Q: The target is the DNA mismatch repair protein MutS from Acidobacteriota, possibly a single domain of it: MTENNENAEVNEFEPIEIEITDTIDLHAFAPQDVKALVKIYLEEAYKKGFKMVRIIHGKGIGVQREIVKKILRETTFVKSFRTADELTGGGSGATIVYFDSDS

The starting design is a 91-residue minibinder: QRERERERANLEFLFYLIAKRVYERAMVIEKERGEELSDSEVIEVLENLMKELNGDDDDDEGEDEESKRMKRNLTNYVIKYYRMQQEKLAQ

A model of the two together, with the target as the first chain:
């Protein structure tokens, strides 16, 4: 015996496996979502074994960049971070993050 | 138009990361208890995770229909992801 299916509307997304790489692009994320995204991405990238990651936030008015920097300062497994303003890093619109080694 | 497509893909990636973390936490609980979690238990794991990620910065004055819809979509996504992973283990 099945009840009616009025609550069985198709979700907007079907779950899929998405590759986690050493680069994340924050363009077009709403500021309120950036905090959660960066926190969880850093944890997942660290667990996956990346030694460094690149966070692309753009050069604009710097709101995303400041959110990212605050999170990085509060994240215990982050060893250091720097602005990627040279030839390969995406310029001042990106931040390079170095993780601690285990222990 | 391209901006909207990018926004949707970004939201999907966030949903995926959250669902993956919820599944990992659920598996720890499942291993300790010896049985699968119910949908309501998975939702509890999700709610605890979201509190950790967002902190107390929410301003939920009044009722926001878009926020309620997003929470519902995320919840459905997370439950579906958990069930899909359980099906893979059963095979």
């Amino acid at each position: 015996m099945t009840e009616n299916n009025e609550n069985a509307e198709v979700n907007e997304f079907e779950p899929i496996e998405i590759e986690i790489t050493d680069t994340i692009d924050l363009h077009a994320f709403a500021p309120q979502d950036v905090k959660a995204l960066v926190k969880i991405y850093l944890e997942e990238a660290y667990k996956k074994g990346f030694k460094m990651v690149r966070i692309i936030h753009g050069k604009g008015i710097g709101v995303q960049r400041e959110i990212v920097k605050k999170i990085l300062r509060e994240t215990t497994f982050v060893k250091s971070f720097r602005t990627a303003d040279e030839l390969t890093g995406g310029g001042s619109g990106a931040t390079i993050v170095y993780f601690d080694s285990d222990s | 138009q391209r901006e909207r497509e990018r926004e949707r893909a970004n939201l999907e990636f966030l949903f995926y990361l959250i669902a993956k973390r919820v599944y990992e936490r659920a598996m720890v609980i499942e291993k300790e208890r010896g049985e699968e979690l119910s949908d309501s238990e998975v939702i509890e794991v999700l709610e605890n995770l979201m509190k950790e990620l967002n902190g107390d910065d929410d301003d939920d004055e009044g009722e926001d229909e878009e926020s309620k819809r997003m929470k519902r979509n995320l919840t459905n996504y997370v439950i579906k992801y958990y069930r899909m992973q359980q099906e893979k283990l059963a095979q």

Where do they meet?

A: Binder helix 1 lies across the target's loop around Phe13 and Ile18, strand residue Ile24, and a helix bearing Leu37, Ile40 and Glu44. Binder helix 2 also meets that helix, while helix 3 covers target Pro15. All structures and binding outcomes here are model predictions, not measurements.

Q: Taking the start as the reference, what do binder mutations Glu3→Asp + Glu12→Phe + Tyr16→Phe + Arg21→Glu do?

A: Predicted binding is essentially unchanged, so the reference stays. Phe16 loses the hydrogen bond to target Glu17 but keeps packing. Glu21 trades salt bridges with target Glu43 and Glu44 for one with Lys47, perhaps partial compensation.

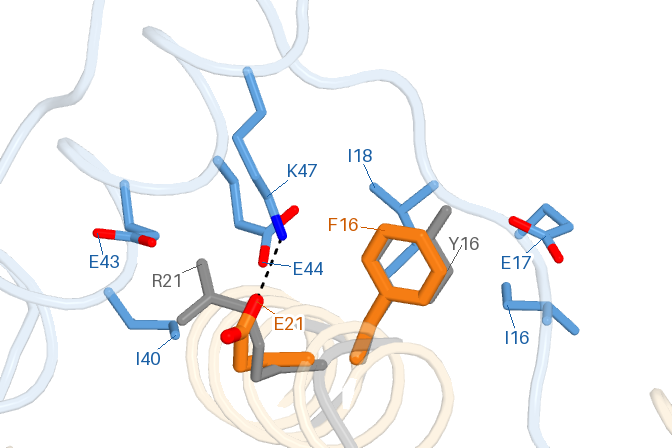
Arg21→Glu and Tyr16→Phe near target Glu17, Glu43, Glu44 and Lys47, with old side chains gray, new ones orange and target residues blue. In every panel, a dashed line is a polar contact in that particular model; the text goes by what most predictions agree on, which may be fewer bonds.

Q: And Phe13→Met alone?

A: Computed binding goes down. Methionine keeps phenylalanine's contacts with target Ile18 and Ile24, even adding Ile20, but a flat, rigid ring probably fills this hydrophobic patch better than a flexible chain.

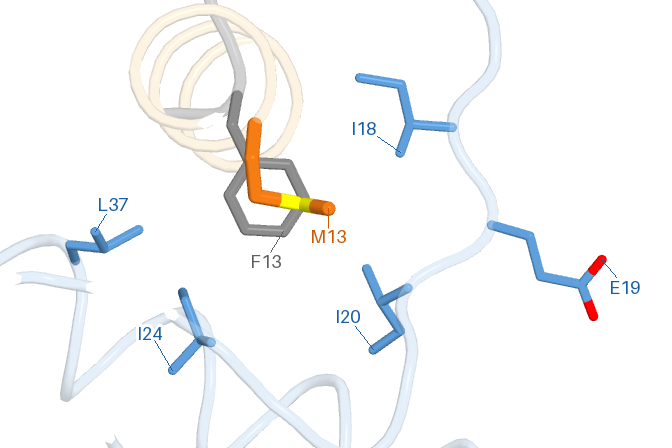
Phe13→Met with target Ile18, Ile20 and Ile24.

Q: What about Glu7→Met + Phe13→Lys + Lys20→Met + Leu53→Asp?

A: Predicted affinity falls sharply, and the binder shifts position. Lys13 leaves target Ile24 to hydrogen-bond with Thr21 and the Thr23 backbone. Asp53 exchanges packing on target Ala36 and Ile40 for a salt bridge to Lys39, while Met20 loses the bridge to Glu44. Charging two hydrophobic positions is a plausible cause.

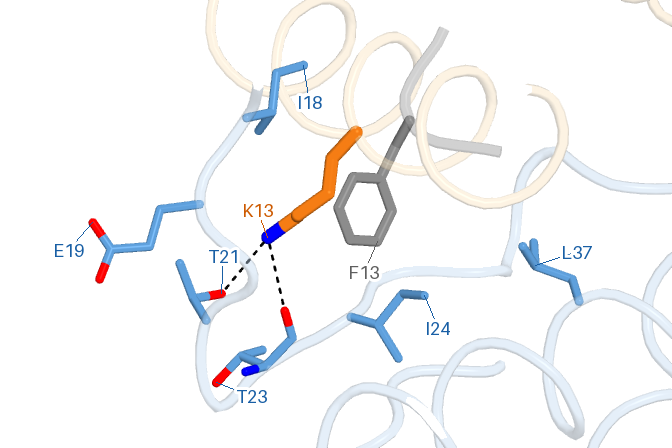
Phe13→Lys with target Ile18, Thr21, Thr23 and Ile24.

Q: How does Ile18→Leu + Glu24→His + Leu53→Lys + Asn54→Leu fare?

A: Predicted binding is greatly reduced. Lys53 reaches target Glu43 but abandons Ile40, His24 loses the salt bridge to target Lys47, and Leu54 loses a backbone hydrogen bond to target Lys35. No single mutation can be blamed.

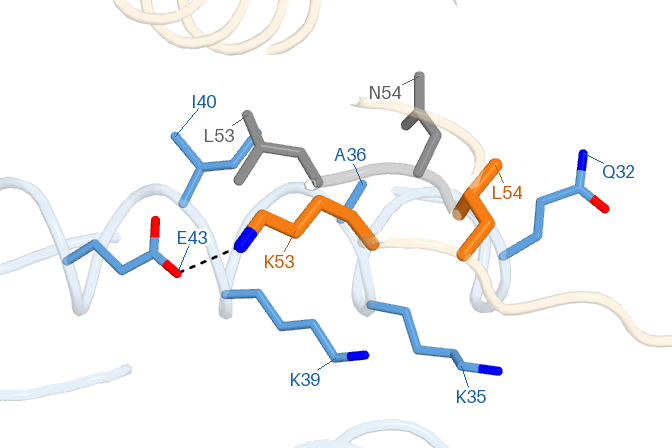
Leu53→Lys and Asn54→Leu with target Lys35, Ala36, Ile40 and Glu43.

Q: Next is Arg6→Asn + Leu53→Trp + Asn54→Gln + Met84→Val.

A: Computed binding goes down steeply. Asn6 loses the salt bridge to target Asp25, Val84 only grazes target Pro15, and Gln54 bonds to target Gln32 instead of Lys35. Trp53 still covers target Ala36 and Ile40, but may be too bulky.

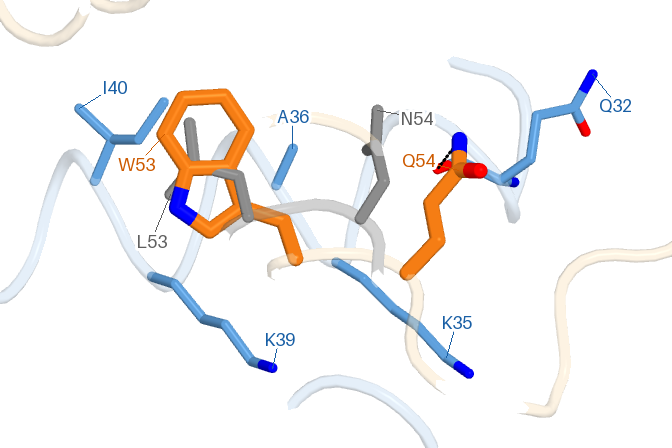
Leu53→Trp and Asn54→Gln with target Gln32, Lys35, Ala36 and Ile40.

Q: What follows from Leu17→Asp + Asn76→Ser + Lys80→Val + Lys88→Met?

A: Predicted affinity falls heavily, and the model cannot place the binder reliably. In the reference, Leu17 nestles against target Ile20, Ile40 and Tyr41, likely a poor place for a carboxylate. Removing Lys80, which pairs with target Glu14, may also contribute.

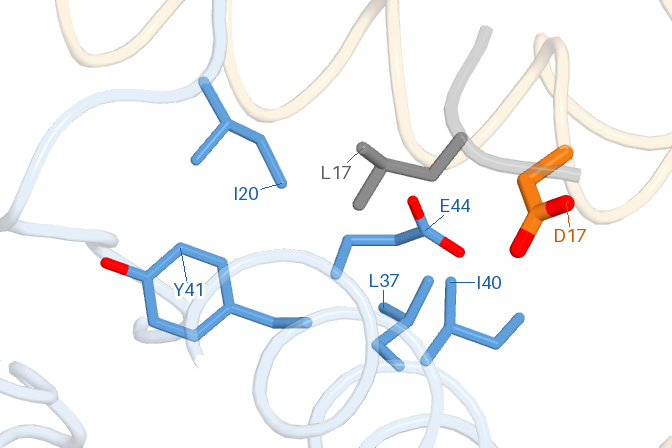
Leu17→Asp with target Ile20, Ile40 and Tyr41.

Q: And Glu7→Lys by itself?

A: Predicted binding is about the same. Lysine gives up glutamate's contact with target Ala28, and the sign of the charge here seems to matter little.

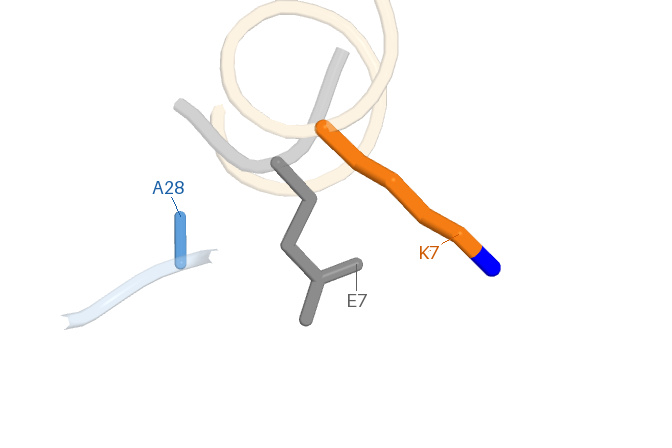
Glu7→Lys with target Ala28.

Q: What about Glu3→Leu + Val45→Ile + Met70→Glu + Asn73→Glu?

A: Predicted binding is improved, making this the reference. The contacts don't explain why: Leu3, Ile45 and Glu73 have no lasting hold on the target, and Glu70 sits near the like-charged target Asp33.

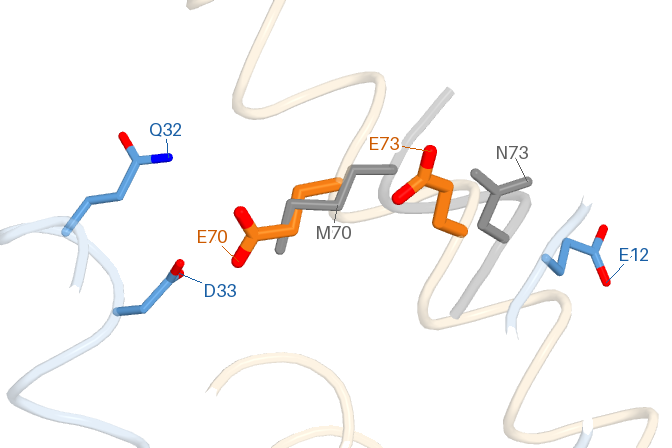
Asn73→Glu and Met70→Glu with target Glu12, Gln32 and Asp33.

Q: Then Leu3→Tyr + Arg6→Ile + Gly55→Gln + Met84→Asn?

A: Computed binding holds level, and the reference stays. Ile6 loses the salt bridge to target Asp25 and Asn84 only brushes target Pro15, suggesting neither contact is essential.

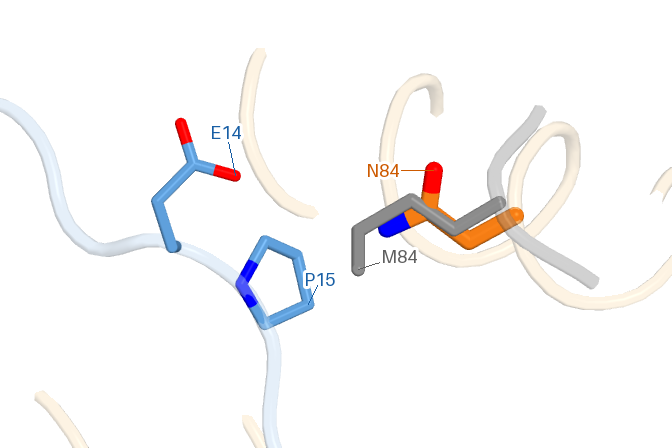
Met84→Asn with target Glu14 and Pro15.

Q: What does Asn10→Gly do?

A: Predicted affinity rises, and this becomes the reference. Asparagine packs against target Phe29 and hydrogen-bonds to the Asp25 backbone, whereas glycine hardly makes contact. Binder Arg6 now rests on target Ala28, so removing the side chain may let the helix settle against this loop.

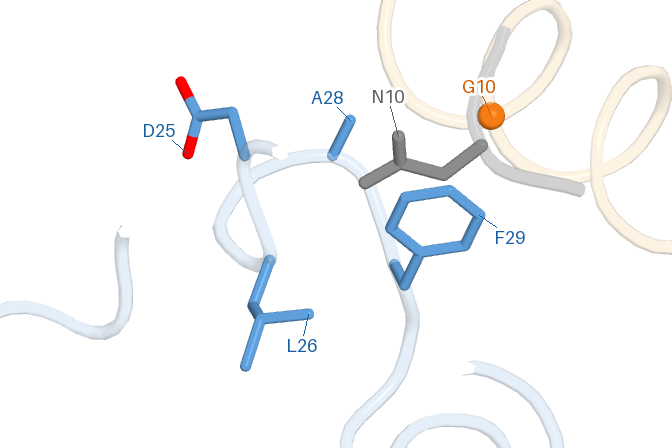
Asn10→Gly with target Asp25, Ala28 and Phe29.

Q: How about Leu14→Arg + Glu24→Asp + Ser67→Thr + Glu70→Gln?

A: Predicted binding is reduced. Arg14 keeps leucine's contacts and adds a salt bridge to target Asp33, but binder Phe13 loses target Ile20, Leu37 and Tyr41. The long, charged side chain may disturb its neighbour's packing.

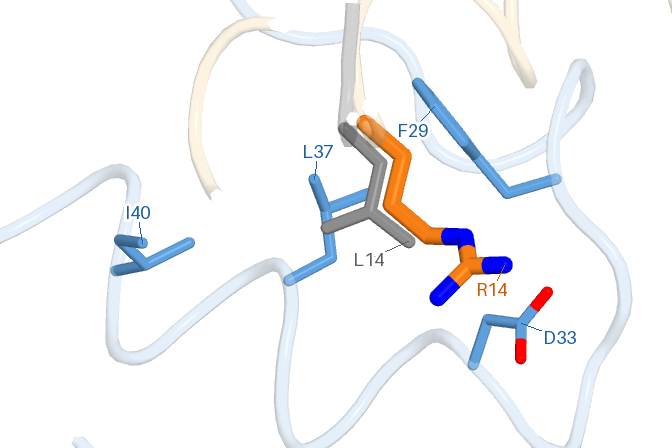
Leu14→Arg with target Phe29, Asp33 and Leu37.

Q: And Gly10→Trp?

A: Computed binding goes down sharply. Tryptophan adds packing on target Ile24, Asp25 and Phe29, plus a hydrogen bond to the Asp25 backbone. With glycine ahead of both asparagine and tryptophan, the likely explanation is limited room.

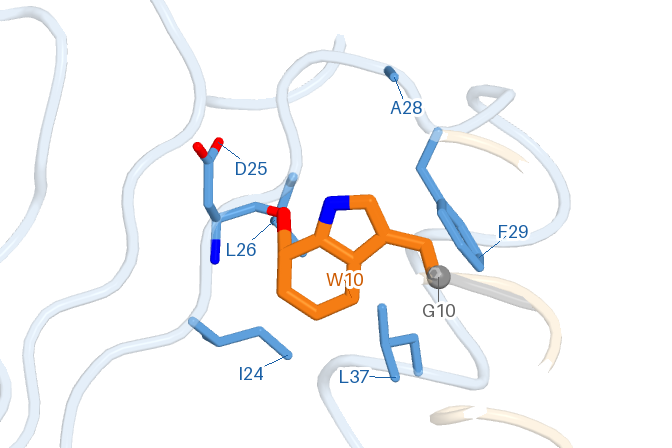
Gly10→Trp with target Ile24, Asp25 and Phe29.

Q: What happens with Glu70→Val?

A: Predicted binding is unchanged, so Glu70 stays. Valine removes the negative charge near target Asp33 and makes no contact itself, implying that any repulsion costs little.

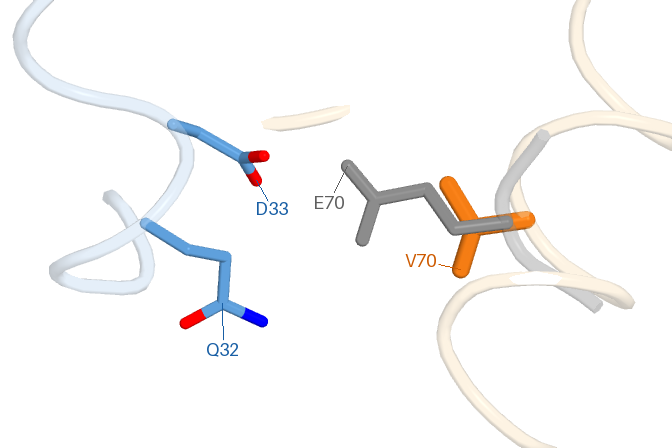
Glu70→Val with target Gln32 and Asp33.

Q: The next trial is Glu24→Pro + Met50→Arg + Glu70→Gln + Glu73→Leu.

A: Predicted affinity falls a long way. Leu73 gains packing on target Phe13, but Pro24 loses the salt bridge to target Lys47. Proline lacks a backbone NH and may distort helix 1, though this trial doesn't isolate it.

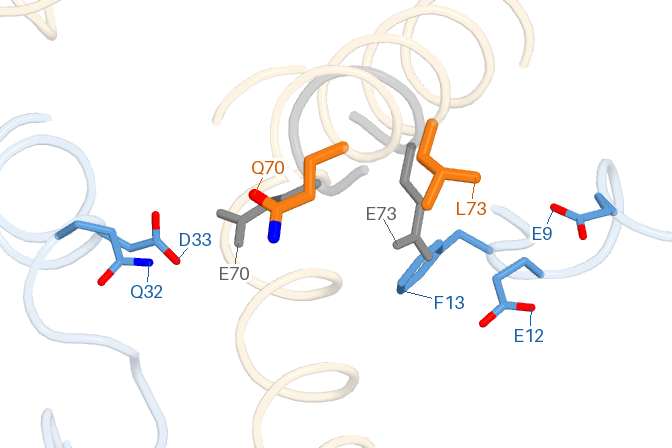
Glu73→Leu and Glu70→Gln with target Phe13 and Asp33.

Q: And Glu7→Asp + Arg8→Leu + Glu52→Gly + Glu70→Asp?

A: Computed binding goes down. Asp7 contacts target Ala28 and Leu8 keeps arginine's packing on target Phe13, but Gly52 loses a backbone hydrogen bond to target Lys39. Glycine and aspartate also tend to weaken helices, which could contribute.

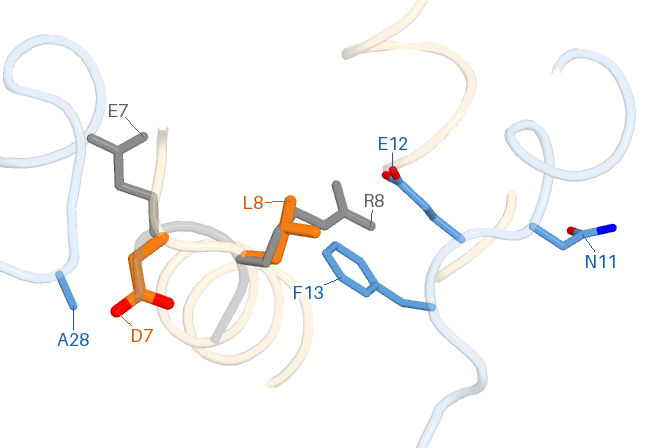
Arg8→Leu and Glu7→Asp with target Phe13 and Ala28.

Q: What does Leu17→Glu do alone?

A: Predicted binding is strongly reduced. Glutamate loses leucine's contacts with target Ile20 and Tyr41 and sits near the negative Glu44. As the aspartate trial hinted, this hydrophobic spot appears to reject an acid.

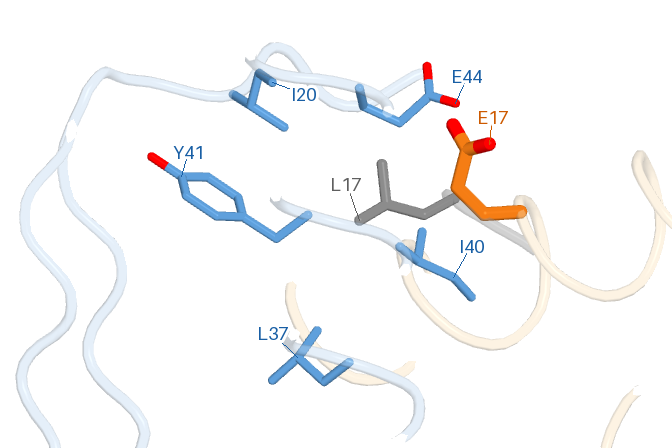
Leu17→Glu with target Ile20, Ile40, Tyr41 and Glu44.

Q: What about Gln1→Asn + Glu7→Leu + Glu12→Gln + Val78→Ala?

A: Predicted affinity rises, giving a new reference. Where Glu7 skims target Ala28, Leu7 packs on both Ala28 and Phe29. Gln12 adds target Ile16 to its contacts with Phe13 and Ile18. Asn1 and Ala78 stay clear of the target. Better cover of hydrophobic surface may explain the gain, though no mutation is isolated.

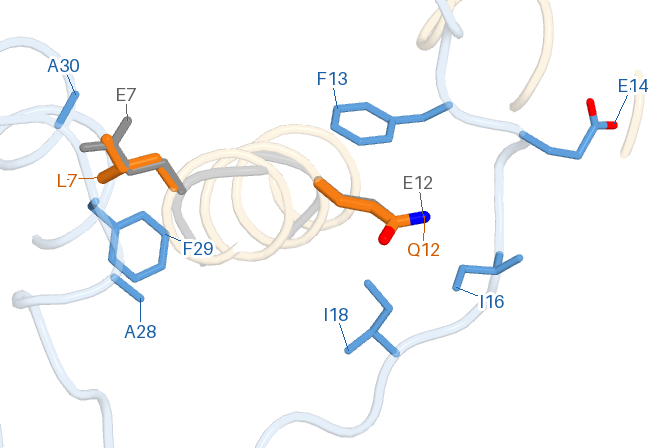
Glu12→Gln and Glu7→Leu with target Phe13, Ile16, Ile18, Ala28 and Phe29.

Q: And Arg6→Gln + Gln12→Glu + Phe13→Tyr + Arg21→Gln?

A: Computed binding barely moves, so the reference stands. Tyr13 keeps target Ile18, Ile24 and Phe29 but loses Ile20, Leu37 and Tyr41, and Glu12 lets go of target Ile16. Gln21 replaces salt bridges to target Glu43 and Glu44 with hydrogen bonds. Retaining a ring at 13 may be enough.

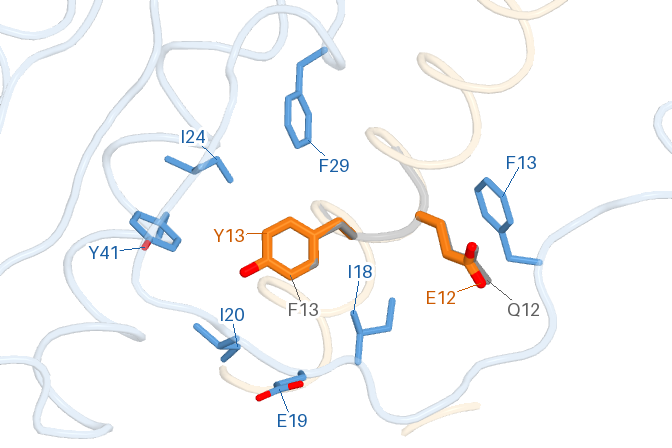
Phe13→Tyr and Gln12→Glu with target Phe13, Ile18, Ile24, Phe29 and Tyr41.

Q: Which design is best overall?

A: The one carrying Gln1→Asn + Glu3→Leu + Glu7→Leu + Asn10→Gly + Glu12→Gln + Val45→Ile + Met70→Glu + Asn73→Glu + Val78→Ala. Its predicted binding is greatly improved over the start, with a confidently modelled interface.

Its sequence is: NRLRERLRAGLQFLFYLIAKRVYERAMVIEKERGEELSDSEVIEILENLMKELNGDDDDDEGEDEESKREKRELTNYAIKYYRMQQEKLAQ

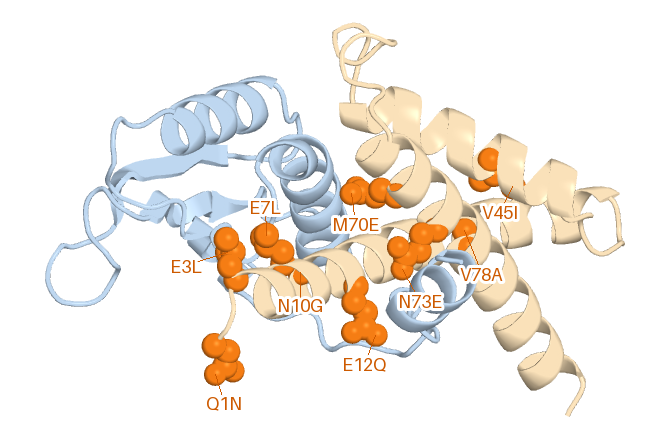
The final complex, with the target pale blue, the binder pale orange and side chains that differ from the start as orange spheres.

Q: What does this target want from a binder?

A: The predictions favor a hydrophobic centre on helix 1: an aromatic ring at binder position 13, against target Ile18, Ile24 and Phe29, and leucine at 17, against Ile20, Ile40 and Tyr41. They favor glycine at 10, where space seems tight. Grouped mutations give weaker support to binder leucines at 7, 14 and 53, facing target Phe29, Leu37 and Ile40 respectively.

Around that centre, the best design has Tyr16 along target residues 16 to 18, Tyr77 and Tyr81 on target Pro15, and Lys20, Glu24 and Lys80 paired with target Glu44, Lys47 and Glu14. Binder positions 6, 21 and 70 appear tolerant.

The predictions argue against an acid at binder position 17, bulk at 10 and losing the ring at 13, and less certainly against charges at 14 or 53 and proline within helix 1. Extra contacts or salt bridges do not by themselves raise predicted affinity.